Client: The feature that catches my eye on this target is a loop phenylalanine with a whole cluster of binder side chains gathered around it. The target is the HVO-0163 N-terminal HTH domain-containing protein from Nitrosarchaeum, and the binder is a 77-residue miniprotein. Here are both sequences.

Target: MHKALQKKKNIMKLVEDNPGLGFIDIQKDTGYANGVLSHHLKTLSNEGHIRIKQGNRKIWIFSSEFDSTNDDAIIFLRKETCRKILVFLLQTNLATFSEIQKAIERNPSTTSLTMKKLLDHKLIRRTFGFPHKYALENQDKIRQIIQTTKISEINALKDRFADTFSYY

Starting binder: SEEETTFEQEDGSKITIRIFYDEETGLYTAVVSISKDGKTRSYTFKNLTAEQIKYMKKHPQDAVPQAKLEIEEEEAQ

The two are predicted to dock like this:
């Protein structure tokens, strides 16, 4: 009883600090055996403390207090190529495919595949006309997530932006 | 009056640009086709300037809409 309560508290802290972790990510961090972690995640979900988002062959775990409209933004900001595109568009407001591809330093097919995913999940939008340009669907949302997150891959971006956003 | 240029991408797909001049408006129409594995999708840009055509030939990938991730769709016969 006492040990189970402590394990649930440890899982909740990890999930609150790191929205959108998968099962393996939590297992790696906690060191809990598969059955133990699975049991506690199920219990936390049944008790309404966490929300489990189902994807194709993957799950993402969020605190019930996490704003679900930010799910995809977190999920894609954790992925390096997606993150590079989103951050570039945050800085440039608008960019063509050629400008994005050059800036993120990926080959065109990787860039194209990633752009298609970001468009499909409505994290970016395409302008009307020629040349096609791309912008963040919700710039304020991406800026706010980067500013407030404790996720280490995203948190490093705060250091790069600190001087830019500290103007007064 | 018709001009056609083809560009091969690294994944084996091809971008084909067909350019038509409209003497009445003095502007161009470009039909941009992307083909891979026997499937072709086309997009039309109307009222382009000569400068925009020059840009499109230099940066053909900027004419591709980078469409959202799609489940395979039934082709019309």
């Amino acid at each position: 009883m006492h040990k189970a309560l402590q394990k649930k508290k440890n899982i909740m802290k990890l999930v609150e600090d790191n929205p959108g972790l998968g099962f393996i990510d939590i297992q790696k961090d906690t060191g809990y055996a598969n059955g133990v972690l699975s049991h506690h995640l199920k219990t936390l979900s049944n008790e309404g403390h966490i929300r489990i988002k189902q994807g194709n062959r993957k799950i993402w775990i969020f605190s019930s207090e996490f704003d679900s409209t930010n799910d995809d933004a977190i999920i894609f900001l954790r992925k390096e190529t997606c993150r590079k595109i989103l951050v570039f568009l945050l800085q440039t407001n608008l960019a063509t495919f050629s400008e994005i591809q050059k800036a993120i330093e990926r080959n065109p097919s990787t860039t194209s595949l990633t752009m298609k995913k970001l468009l499909d999940h409505k994290l970016i939008r395409r302008t009307f006309g020629f040349p096609h340009k791309y912008a963040l669907e919700n710039q304020d949302k991406i800026r706010q997530i980067i500013q407030t997150t404790k996720i280490s891959e995203i948190n490093a971006l705060k250091d790069r932006f600190a001087d830019t956003f500290s103007y007064y | 009056s018709e001009e056609e240029t083809t560009f091969e991408q690294e994944d084996g797909s091809k971008i084909t640009i067909r350019i038509f001049y409209d003497e009445e408006t003095g502007l161009y129409t470009a039909v941009v086709s992307i083909s891979k594995d026997g499937k072709t999708r086309s997009y039309t840009f109307k009222n382009l300037t000569a400068e925009q055509i020059k840009y499109m030939k230099k940066h053909p990938q900027d004419a591709v809409p980078q469409a959202k991730l799609e489940i395979e769709e039934e082709e019309a016969q």

Which residue is that phenylalanine, and what else holds the two together?

Consultant: It is F130 of the target. In the starting model, the binder's F45, L48, Q52, Y55, M56 and A63 all rest against it. A second cluster lies on the binder's helix 2. There D62 hydrogen-bonds through its side chain to the target's S98 and to the backbone of F97 and S98, while Q66 hydrogen-bonds to S112 and touches F97 and Y134. On a binder loop, E10 hydrogen-bonds to the target's N107 and S109. All of this, structures and binding effects alike, comes from a structure prediction model and not from any laboratory test, so whether any of these designs really binds is unknown.

Client: Start with helix 2, and the mutant D62I/L69F. Any predicted binding penalty from that pair?

Consultant: Yes, a large one is predicted, so the working design stays as it is. D62 gives up its side-chain hydrogen bonds to S98 and to the backbone of F97 and S98, and the model can't place the mutant reliably enough to show what replaces them. L69 had no lasting contact with the target. Isoleucine can't form side-chain hydrogen bonds, which probably hurts here, though the two edits aren't separated.

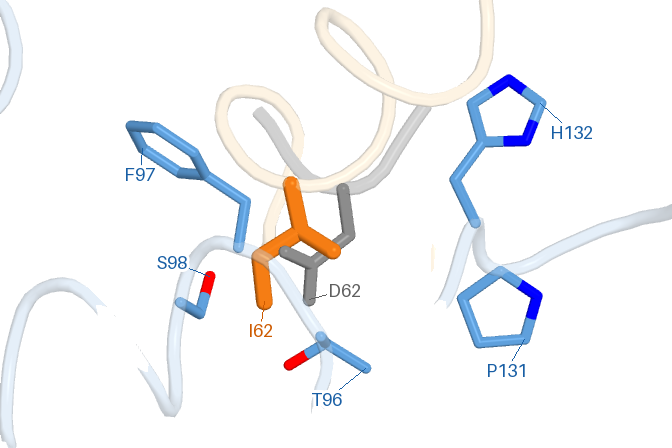
Close-up of D62I near the target's T96, F97, S98, P131 and H132, with the old side chain in gray, the new one in orange and the target's residues in blue. In every panel, a dashed line is a polar contact in that particular model; the discussion ignores those that don't recur across predictions.

Client: Next, V64K/L69G, also on helix 2. How would it change the predicted interaction with the target?

Consultant: It would weaken it, so neither edit is kept. V64 makes a backbone hydrogen bond to the target's Y134; that bond goes, and K64 merely grazes S112, H132 and Y134. Position 69 has no steady contact before or after. Nearby, A63 comes off F130, and P65 loses its backbone hydrogen bond to R126. Glycine tends to loosen helices, which may contribute, but the lysine could equally be to blame.

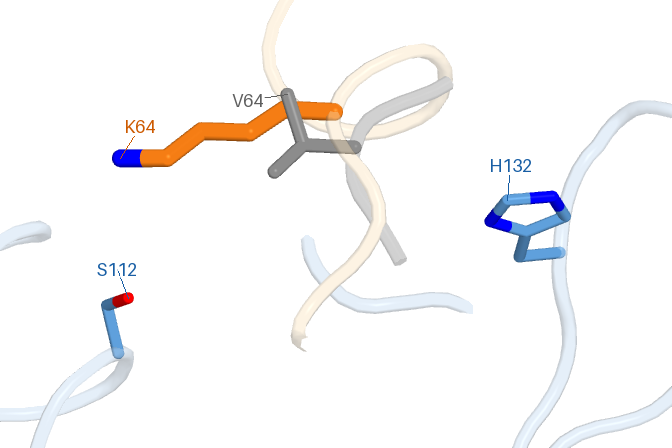
Close-up of V64K beside the target's S112 and H132.

Client: Then D11P/Q61V, one edit in a loop and one on helix 2. Does it impair predicted binding to the target?

Consultant: No; predicted binding is left about where it was, and the working design doesn't change. D11 only brushed the target's S109, and P11 has no steady contact. Q61 lies against F97, and V61 covers both F97 and S98. That side chain seems to work mainly by filling space, which valine can also do. A few neighboring contacts from E10 and D62 drop out without a visible cost.

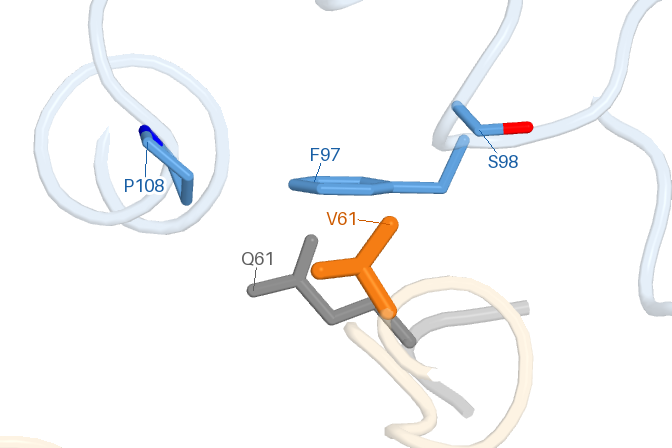
Close-up of Q61V by the target's F97, S98 and P108.

Client: Now F45Y/D62N, where both replacements are close in shape to the originals. Summarize the predicted binding consequence.

Consultant: Much reduced binding, so the working design stands. F45, on strand 4, packs against the target's F130 and H132, and D62 has its hydrogen bonds to F97 and S98. The model offers no dependable position for either new side chain. Asparagine is still polar but lacks aspartate's negative charge, so the charge may matter at 62. The added hydroxyl of Y45 could also be at fault.

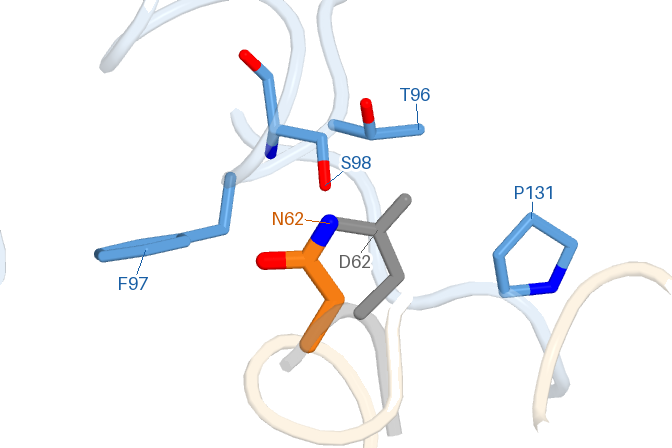
Close-up of D62N with the target's T96, F97, S98 and P131.

Client: Turn to E24K/Y55H, a loop edit with a helix 1 edit. Is the binder improved by it, as far as the model can tell?

Consultant: It appears so: predicted binding is better, and both edits go into the working design. Position 24 has no steady contact with the target in either version. H55 keeps Y55's place against F130 and P131, as a smaller aromatic ring can. The binder's H59 also gains contact with S98. These changes are modest, so the contacts don't fully explain the gain, and it can't be assigned to one edit.

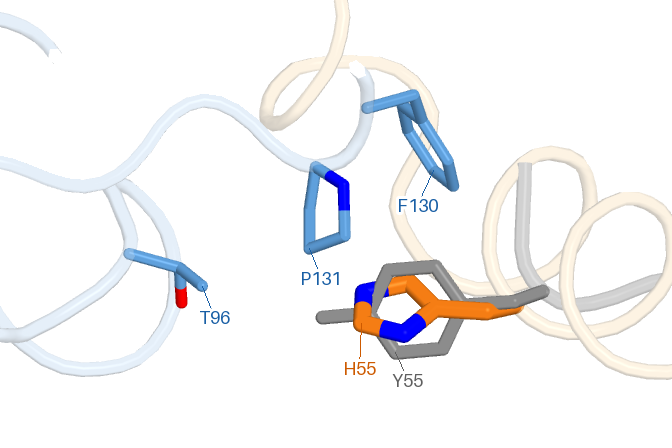
Close-up of Y55H against the target's T96, F130 and P131.

Client: With those two in place, take M56Q/Q77L. Is predicted binding preserved, improved or reduced?

Consultant: Reduced, and by a lot, so neither edit is carried forward. Q56 still touches the target's F130, as M56 did, and position 77 reaches nothing either way. The binder settles differently, however: F45 leaves G129 and H132, and Q52 comes away from F130, while L48, P65 and Q66 pick up new contacts. A polar amide is probably a poorer neighbor for an aromatic ring than methionine, but that alone hardly accounts for so large a drop.

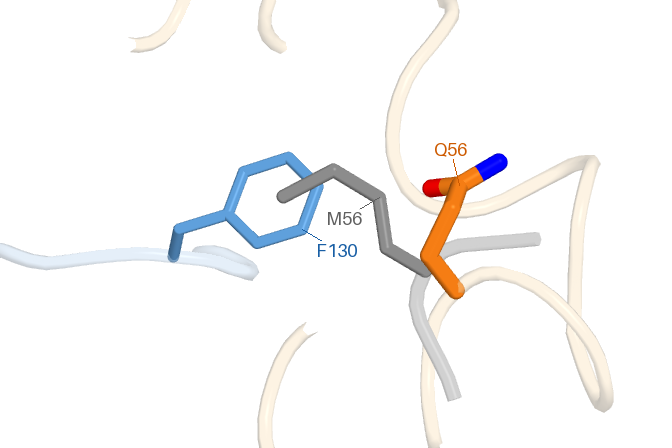
Close-up of M56Q at the target's F130.

Client: What about H59F, a single edit in the loop between the helices? Any predicted penalty?

Consultant: None, and no bonus either, so the working design keeps H59. Histidine and phenylalanine both rest against the target's S98, and no other contact is seen to change. It looks as though a flat ring is enough here, whichever of the two supplies it.

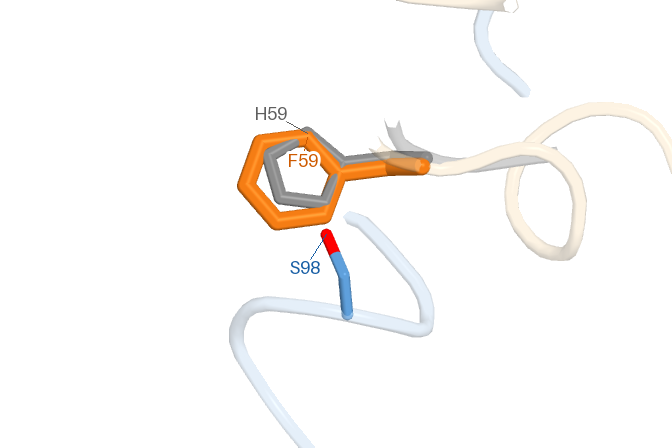
Close-up of H59F next to the target's S98.

Client: Consider M56Q/D62T. How would that change the predicted interaction?

Consultant: It would weaken it severely, and the working design is unchanged. M56 packs on the target's F130, and D62 hydrogen-bonds to S98 and to the backbone of F97 and S98. With both replaced, the model gives no trustworthy arrangement to compare. Threonine can hydrogen-bond, but it is uncharged and shorter in reach, which may be why it doesn't stand in for aspartate. M56Q was also present in an earlier poor mutant, so the blame may be shared.

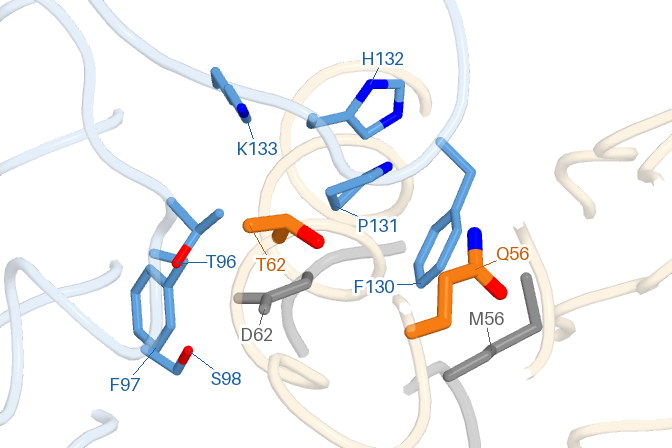
Close-up of D62T and M56Q with the target's T96, F97, S98, F130, P131, H132 and K133.

Client: Now Q66N by itself, on helix 2. Does it impair predicted binding?

Consultant: Yes, binding is badly impaired in the prediction, and Q66 stays. Q66 touches the target's F97, S112 and Y134 and hydrogen-bonds to S112. N66 loses all of that and lies against K116 instead. The backbone hydrogen bonds from V64 to Y134 and from P65 to R126 go too. Asparagine carries the same amide on a shorter arm, so reach is the likely problem.

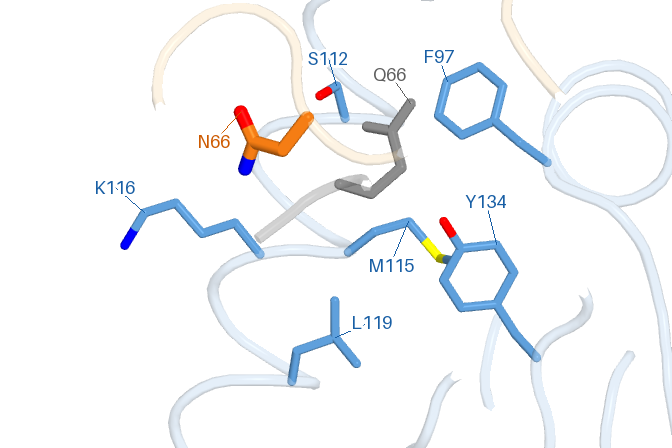
Close-up of Q66N among the target's F97, S112, M115, K116, L119 and Y134.

Client: Same position, different residue: E10D/Q66H. Summarize the predicted consequence.

Consultant: Enhanced binding, and the working design takes up both edits. E10 was packing on and hydrogen-bonding to the target's N107; D10 moves to P108 and S109, with hydrogen bonds to S109's side chain and backbone. H66 keeps the hydrogen bond to S112 and the contact with F97, though it leaves Y134. Histidine is both aromatic and able to hydrogen-bond, which plausibly suits this spot. How much each edit adds is unknown.

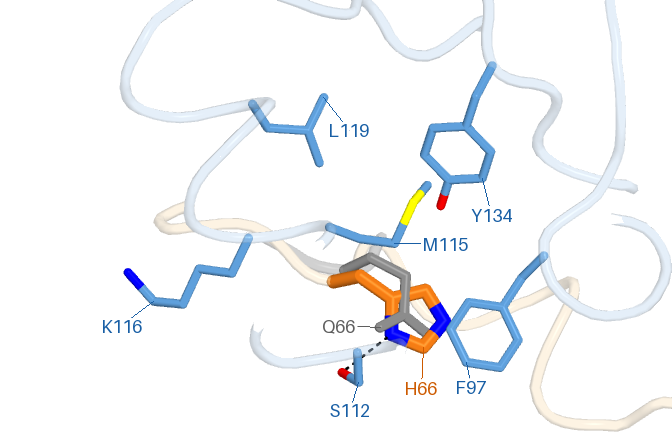
Close-up of Q66H among the target's F97, S112, M115, K116, L119 and Y134.

Client: From there, D62A/L69V. Is the binder improved, by the model's reckoning?

Consultant: It appears not; predicted binding worsens greatly, and the working design holds. D62 still has its hydrogen bonds to the target's F97 and S98 and also touches T96 and F130. L69 makes only slight contact with R126. The mutant has no reliable modeled position. Alanine removes the charge and the hydrogen-bonding group together, the likelier source of trouble, though L69V isn't ruled out.

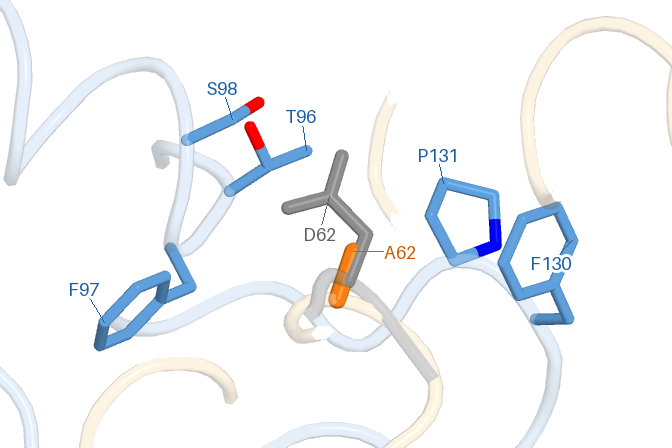
Close-up of D62A near the target's T96, F97, S98, F130 and P131.

Client: And D10N/A63R, which changes the newly placed D10? Is predicted binding preserved, improved or reduced?

Consultant: Reduced, again heavily, so D10 and A63 remain. D10 hydrogen-bonds to the target's S109, and the small A63 sits against F130. The model can't settle on a position for the pair of replacements. A long, charged arginine may simply be too big where alanine fits closely, but losing the charge at position 10 could matter as well.

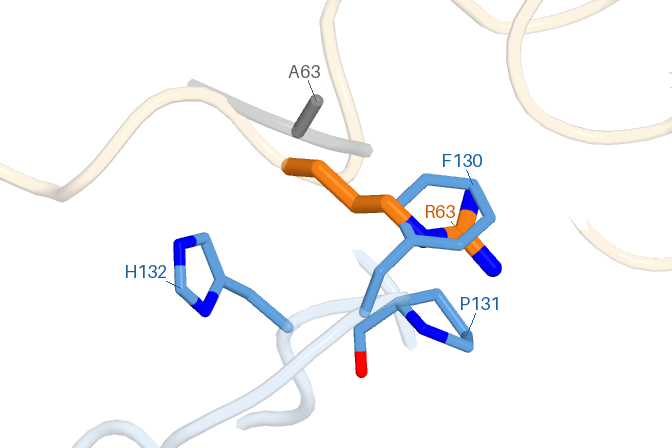
Close-up of A63R facing the target's F130, P131 and H132.

Client: Next is Q52F/E74L, which puts another aromatic near F130. Any predicted penalty?

Consultant: Yes, a large one, and the working design stays put. Q52, on helix 1, packs on the target's F130 and hydrogen-bonds to its backbone. E74 has no steady contact. No believable placement emerges for the mutant. Phenylalanine could offer its ring to F130 but can't replace the side-chain hydrogen bond, a probable cause, with E74L's share unknown.

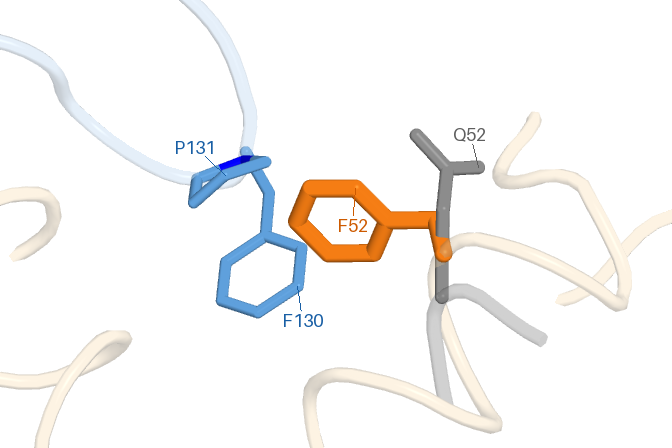
Close-up of Q52F by the target's F130 and P131.

Client: Then P65F, alone on helix 2. How would it change the predicted interaction?

Consultant: It would strengthen it, and F65 joins the working design. P65 packs on the target's R126 and makes a backbone hydrogen bond to it. F65 gives those up and reaches F97, S112, M115, L119 and Y134. The binder shifts as a whole: D10, D11 and Q61 gain contacts at N107, S109 and P108, while F45 lets go of G129 and H132. A large aromatic side chain probably gains by covering so many greasy neighbors.

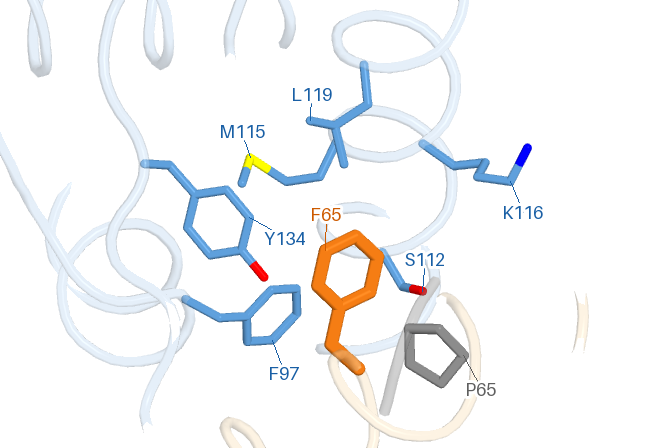
Close-up of P65F with the target's F97, S112, M115, K116, L119 and Y134.

Client: On that background, D62L/L69G. Does it impair predicted binding?

Consultant: Yes, severely, so neither edit is adopted. D62 keeps its hydrogen bonds to F97 and S98 and now lies against F130 and P131. L69 has become a real contact, packing on the target's K116, L119 and R126. The mutant can't be placed with any assurance. Leucine can't hydrogen-bond through its side chain, and glycine has no side chain to cover those residues, so either edit could be costly.

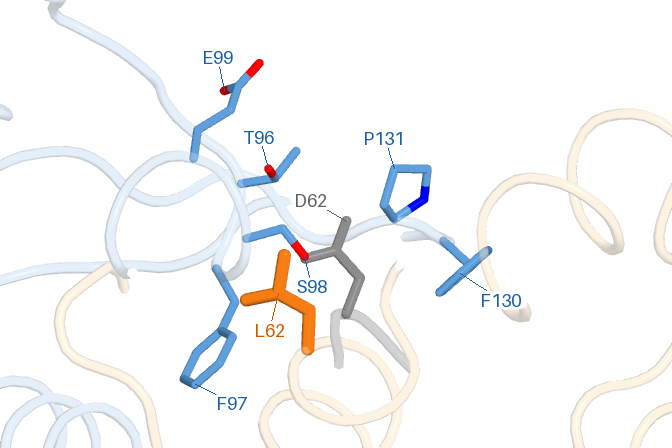
Close-up of D62L near the target's T96, F97, S98, E99, F130 and P131.

Client: So where does the working design end up?

Consultant: The best design is the one carrying E10D, E24K, Y55H, P65F and Q66H, and it is predicted to be far better than the start. In its model, H66 has turned to the target's F130 and H132, with a hydrogen bond to H132. E70 and E73 form salt bridges with R126, and E72 forms one with K116.

Final binder: SEEETTFEQDDGSKITIRIFYDEKTGLYTAVVSISKDGKTRSYTFKNLTAEQIKHMKKHPQDAVFHAKLEIEEEEAQ

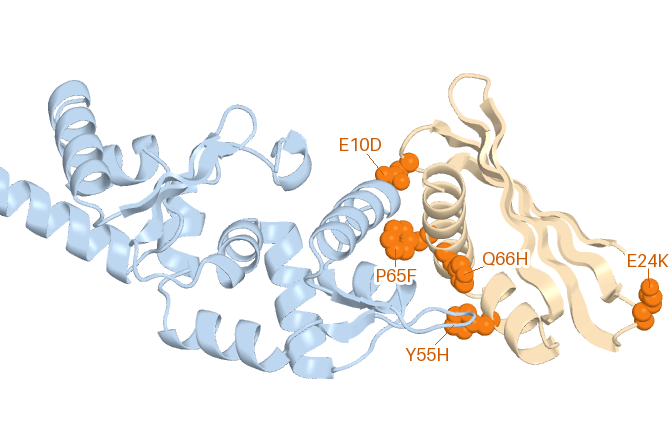
The whole final complex, with the target in pale blue, the binder in pale orange and the side chains that differ from the start as orange spheres.

Client: What, then, does this target want from a binder?

Consultant: The predictions favor an aspartate at 62, facing the target's F97 and S98. Isoleucine, asparagine, threonine, alanine and leucine all came with large predicted losses. Each had a companion edit, so the case is strong but not airtight.

Around F130, they favor a snug, mostly nonpolar surround: F45, M56 and a small A63, with an aromatic at 55 and Q52 adding its hydrogen bond. The edits tried at 45, 52, 56 and 63 all fared badly, but always in company, so treat them as cautions.

Position 65 is clearer, because P65F was tried alone: a large aromatic is favored over the patch formed by F97, M115, L119 and Y134. At 66, asparagine alone was poor. Glutamine served, and histidine arrived with a gain shared with E10D. That suggests a side chain with enough reach to hydrogen-bond.

At 10, an acid facing S109 looks sensible, though its amide counterpart was tested only alongside A63R. Position 69 seems to want a side chain that covers K116, L119 and R126, and the glutamates at 70, 72 and 73 suit the positive charges of R126 and K116, though no edit tested those three. There is more freedom at 59, where histidine and phenylalanine came out alike, and probably at 61, where valine did no visible harm.

What to avoid, on these predictions, is removing the charge at 62, shortening the side chain at 66, or crowding A63.